# Binding a strand edge and a helix on a HicB-like antitoxin

An exposed β-strand offers backbone hydrogen bonds, but water can satisfy those too. A binder must also cover the neighboring nonpolar surface without burying polar groups that lack partners. This site, on a HicB-like antitoxin domain-containing protein from Candidatus Daviesbacteria, posed that problem with a strand edge, a partly hydrophobic helix and a glutamate-rich loop.

Target sequence: MGAAGKEVYATLLTIILNLSQKSHAVAKNLWYTNSMIKKKLLKYTVIYTEEPEEGFTVTVPSLPGCVTYGKNLKEAEKMAKEAIELYLESLKAHEETIPEGNKSFIGSVDLEFPYANA

Starting minibinder, 94 residues: MEITVEPIKTELGNEVYAFYVDGEYVADILMRSSEELVERMKRRIEELAEESESPDEFYENVIEEFEKNRRAFASRARKDGKKFILVVRKRKAQ

All structures and binding outcomes here were predicted by computation, not measured.

At the start, the binder's fourth strand paired with target G65 through Y69. Its sheet covered the target helix running from M79 to H94, and its second helix reached toward the acidic loop. Each variant was compared with the working design, the best one up to that point, and edits always refer to binder residues.

## The paired strand

V88T raised a flag for a large predicted loss of affinity. The backbone of binder V88 had hydrogen-bonded to that of target G65, whereas the variant could not be placed reliably. Threonine is close to valine in shape, so the trouble may have been a hydroxyl in a spot better suited to carbon.

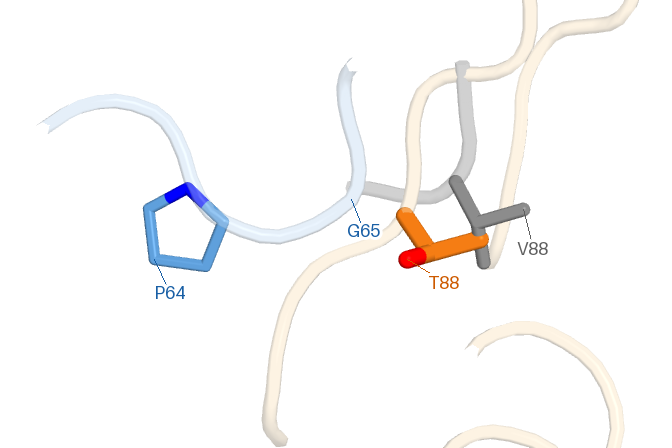
V88T overlaid on the earlier pose near target P64 and G65, with the old side chain gray, the new one orange and target residues blue. Each close-up shows one of several predicted models, with close polar atoms joined by dashes; some don't hold up in repeat predictions, and the text doesn't count them.

R89K, frankly, looked like a long step backward in predicted binding. Binder R89 had lain against target Y87, S90 and L91, hydrogen-bonded to the backbone and side chain of S90, and formed a salt bridge with E96. Lysine left the pose uncertain despite keeping the charge, which suggested that arginine's flat, multi-donor guanidinium group mattered.

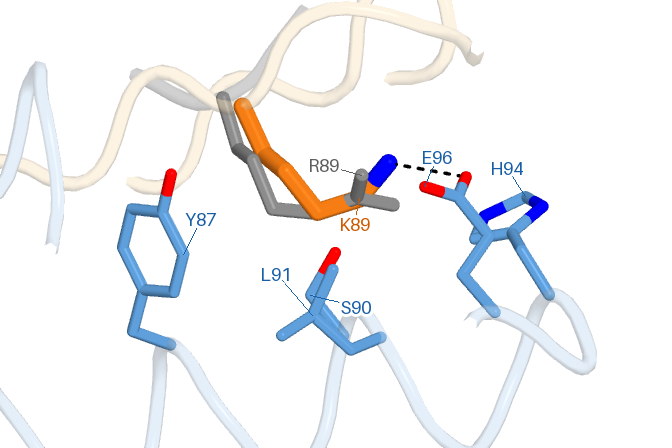
R89K with target Y87, S90, L91, H94 and E96.

When P7Q/V88T was applied, binding was expected to weaken. Binder P7 had no consistent target contact, while threonine again replaced the valine paired with target G65. No dependable pose emerged, and the contacts did not explain why the drop was milder than with V88T alone.

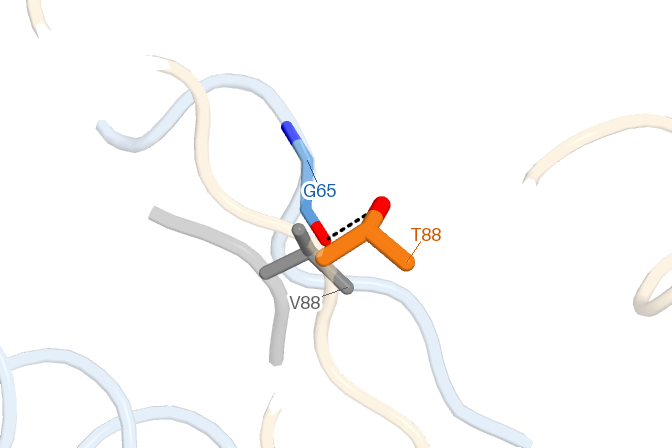
V88T beside target G65.

## The loop facing target K92

I'd count E11A as a predicted loss for binding. Binder E11 had formed a salt bridge with target K92, and alanine made no lasting contact. Farther away, binder F84 lost its backbone pairing and packing with target Y69, so the loop's charge may have helped seat the whole binder.

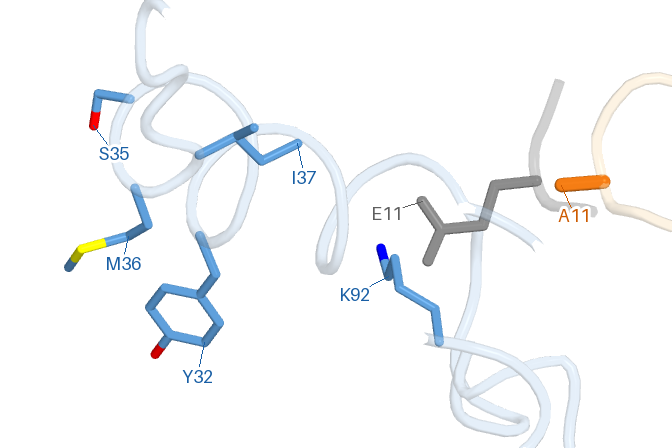
E11A with target Y32, M36, I37 and K92.

E11D/R91E drew a warning of sharply lower predicted affinity, with no trustworthy pose. Aspartate shortened the side chain that had reached target K92, and glutamate put a negative charge where binder R91 had grazed target E96. Lost reach and charge repulsion were both plausible, but could not be separated.

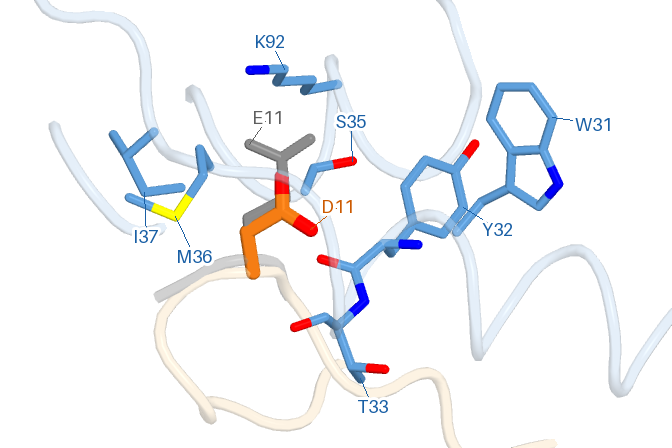
E11D overlaid on the earlier pose near target Y32, M36, I37 and K92.

## The sheet and its edge

L86F/V88A looked like a real improvement in predicted binding and became the working design. Both positions kept their backbone bonds, to target V67 and G65 respectively. The pose shifted, bringing binder F66 against target V67 and taking binder L30 off target L86. A larger side chain paired with a smaller one may have reseated the strand, though neither edit could be credited alone.

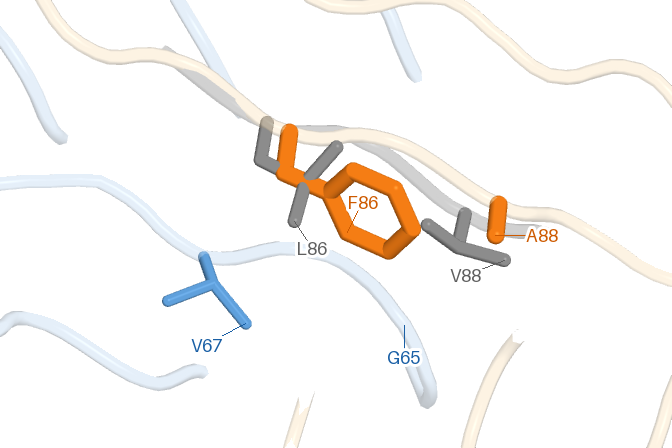
L86F/V88A with target G65 and V67, the old binder overlaid on the new pose.

With E11N/E15H, binding was predicted to weaken greatly, and the pose became uncertain. Binder E11 had by then added a backbone hydrogen bond to target E89 to its K92 salt bridge, while binder E15 only brushed target I15. Asparagine could not keep a salt bridge, consistent with E11A, but the histidine may also have contributed.

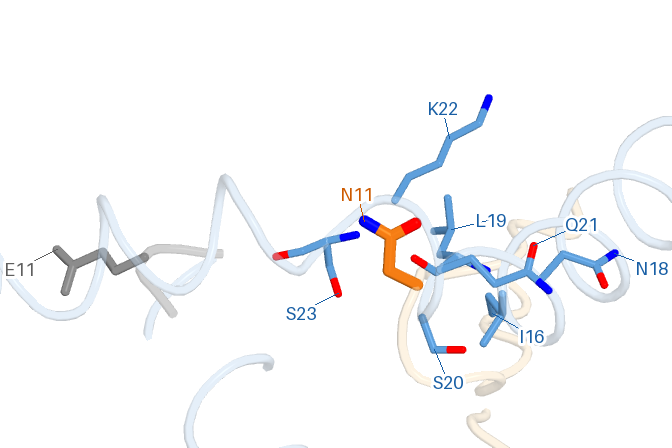
E11N overlaid on the earlier pose near target N18, L19, S20 and K22.

I'd call F86M a heavy loser in predicted binding. The backbone bond to target V67 survived, and binder L30 regained target L86. However, binder L12 left target E85, binder R32 came off target L86, and binder Y25 lost its hydrogen bond to target H94. The rigid ring had perhaps supported the sheet's position in a way that flexible methionine could not.

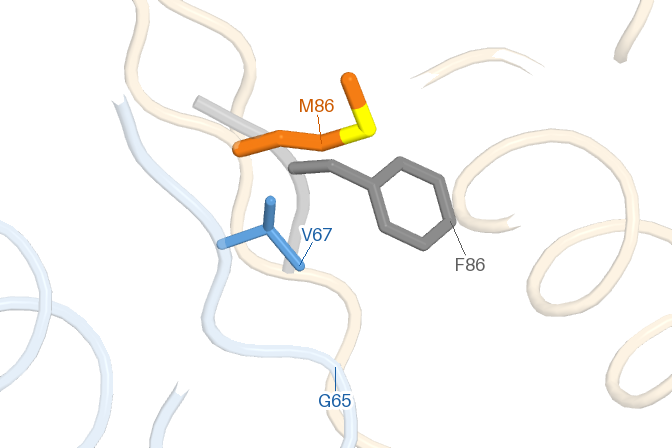
F86M with target G65 and V67.

G13L/R32Y was flagged for a steep fall in predicted affinity and had no reliable pose. Binder G13 had made no steady target contact, but glycine permits backbone angles that leucine resists. Binder R32 had rested on target L86 and formed a salt bridge with E82, which tyrosine could not reproduce. Either edit might have been responsible.

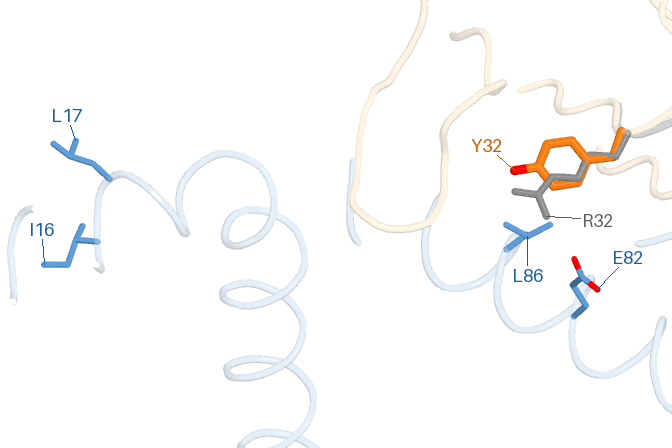
R32Y with target I16, L17, E82 and L86.

V16A, for so small an edit, looked like a major setback in modelled binding. Binder V16 had only skimmed target L86 and S90, too little to explain why alanine left the pose unresolved. Valine favors β-strands, so it may have been stabilizing the binder's own sheet.

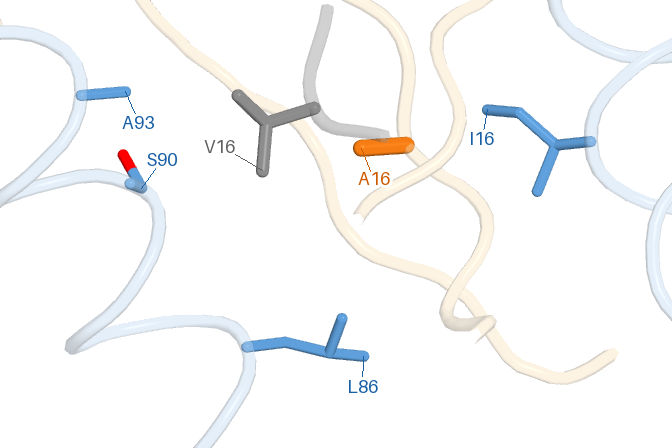
V16A overlaid on the earlier pose near target L86, S90 and A93.

## The binder helix over the target strands

Once R70Q was introduced, the hold on the target was expected to weaken severely. Binder R70 had lain across target T57 and V67, and with glutamine no convincing pose was found. The shorter, neutral side chain may have covered that surface less well and lost attraction to the nearby acidic loop.

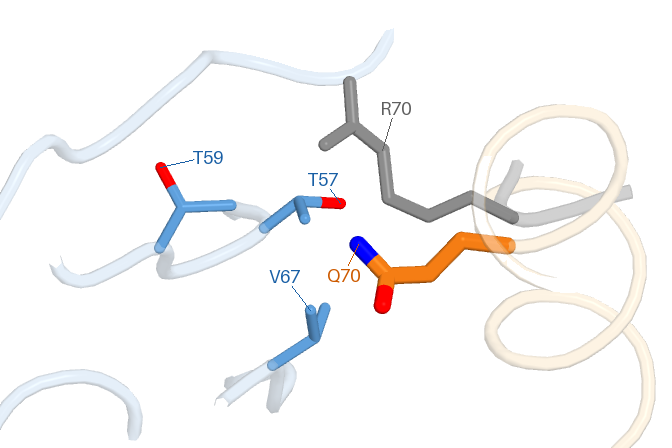
R70Q overlaid on the earlier pose near target T57, T59 and V67.

I'd rate A74Y a big winner in predicted binding, and it was carried forward. Alanine had touched only target Y69, whereas tyrosine lay against E51, T57 and Y69 and hydrogen-bonded to T57. It apparently filled unused space with a ring and a satisfied hydroxyl.

As the pose shifted, binder R70 gained a salt bridge to target E51 and a hydrogen bond to T57, and binder R78 hydrogen-bonded to target Y69. These gains seemingly outweighed losing binder S75's hydrogen bond to target E53 and binder F84's packing against target T68.

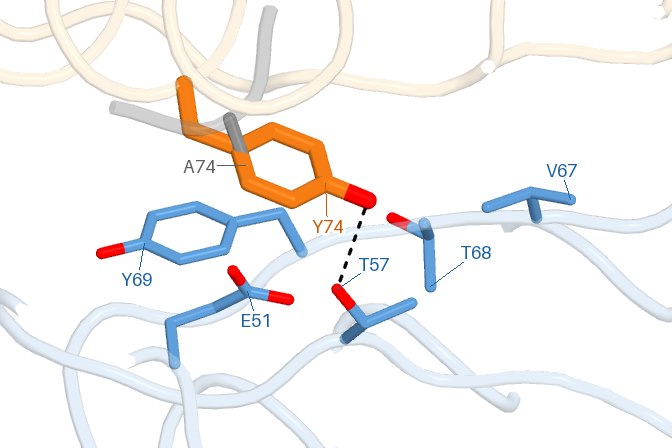
A74Y with target E51, T57, V67 and Y69.

## Along the target helix

Y59E/R89Y carried a flag for much weaker predicted binding, and its placement was uncertain. Binder Y59 had just grazed target G65, while binder R89 still held its network with target Y87, S90, L91 and E96. Tyrosine could not supply that salt bridge, and the result echoed R89K, although Y59E may have added to the loss.

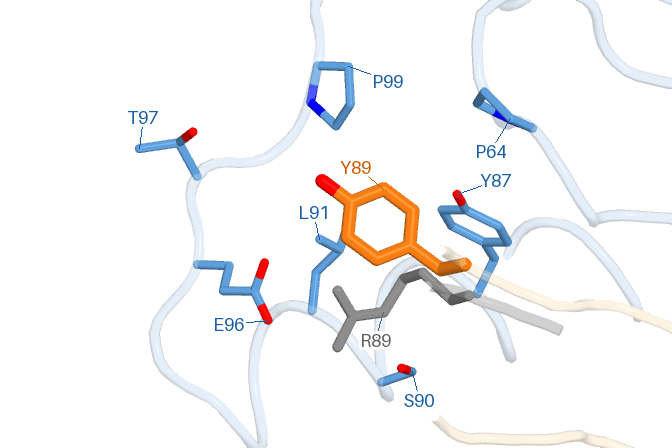
R89Y overlaid on the earlier pose near target Y87, S90, L91 and E96.

V87I looked like a step forward in predicted affinity and joined the working design. Valine had been in contact with target L86, and isoleucine kept that contact while also reaching target Y87. Binder V16 settled against target S90 as well. The extra carbon probably filled a hydrophobic gap while preserving the branching that suits a strand.

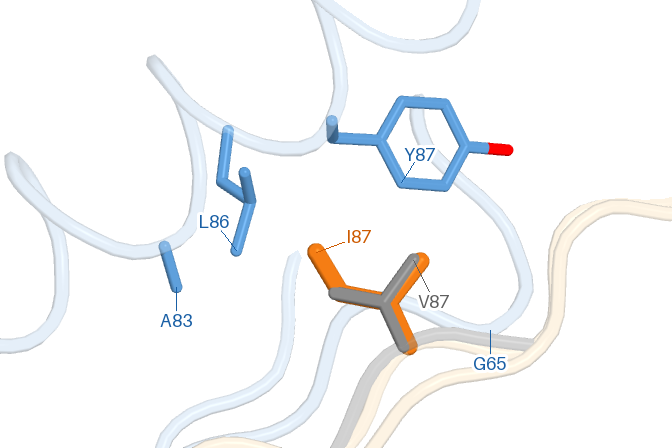
V87I with target A83, L86 and Y87.

Under Y59A/R91F, binding was predicted to weaken substantially. Alanine gave up a slight touch on target G65, and phenylalanine leaned on target E96, which arginine had only brushed. The pose moved and binder I85 gained target L86, but binder F84 lost its backbone pairing with target Y69 and binder E11 stopped resting against target K92. The new contacts apparently did not compensate, and neither edit was tested alone.

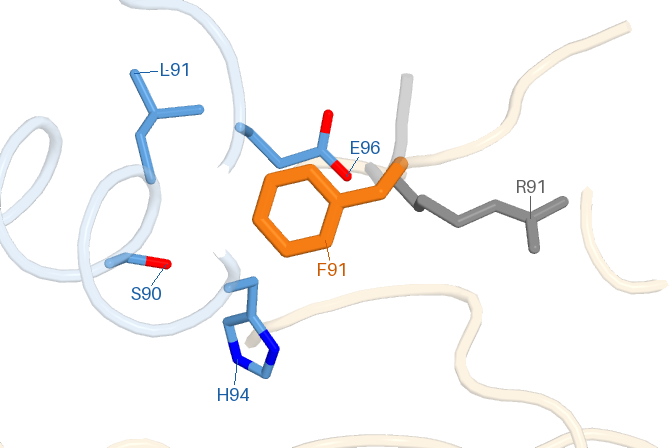
R91F with target S90, L91, H94 and E96.

I'd put T10I/R32Q down as a predicted loser. Isoleucine still touched target E89 but lacked threonine's hydrogen bond, and glutamine hardly reached target L86, where arginine had rested. Binder I85 gained target L86, yet binder L12 and N14 lost their packing with target E89, and binder E11 its packing with target K92. Together, the edits seemed to loosen the loop's grip on the helix.

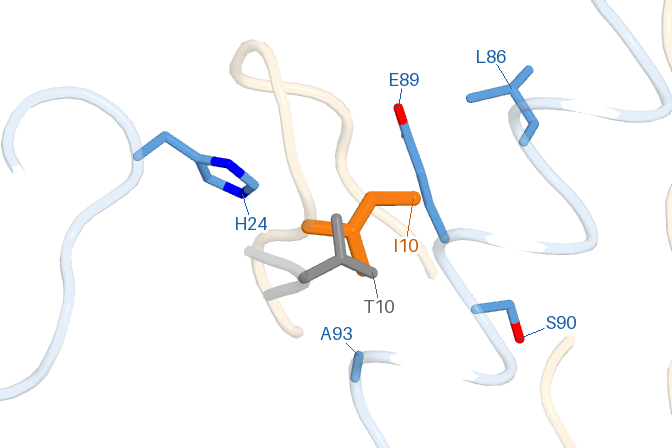
T10I with target L86, E89, S90 and A93.

## The interface as a whole

The best design carried A74Y, L86F, V87I and V88A. It was predicted to bind far better than the start, with a confidently modelled interface.

Final sequence: MEITVEPIKTELGNEVYAFYVDGEYVADILMRSSEELVERMKRRIEELAEESESPDEFYENVIEEFEKNRRAFYSRARKDGKKFIFIARKRKAQ

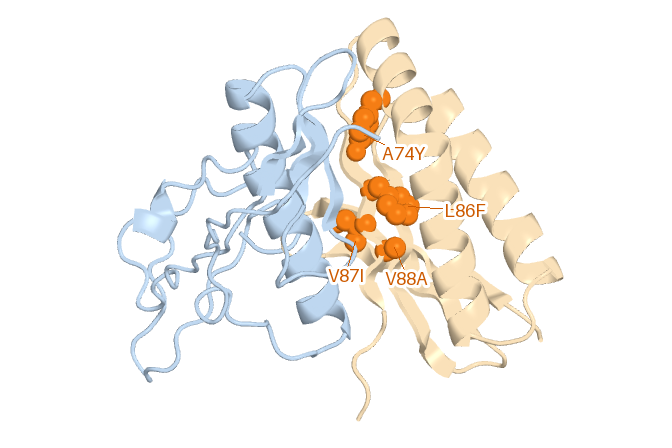
The whole final complex, with the target pale blue, the binder pale orange and side chains that differ from the start as orange spheres.

The predictions favored a binder strand paired with target G65, V67 and Y69, with phenylalanine at binder position 86 and alanine at 88, a combination gained together. Isoleucine at binder 87 suited target L86 and Y87, with valine retained at binder 16 nearby. Over target E51, T57 and Y69, the preferred side chain was tyrosine at binder 74, flanked by binder R70 and R78 facing the acidic loop.

Along the target helix, the models favored arginine at binder 89 for target S90 and E96, glutamate at binder 11 for target K92, and a hydrogen-bonding side chain such as threonine at binder 10 for target E89. Binder Y25 and D28 supplied hydrogen bonds to target H94, though neither was varied.

The predictions argued against threonine at binder 88, methionine at 86, and trimming binder E11, V16 or R70. Even keeping the charge at binder 89 was not enough, so this site appeared to require the right reach and shape as well as the right charge.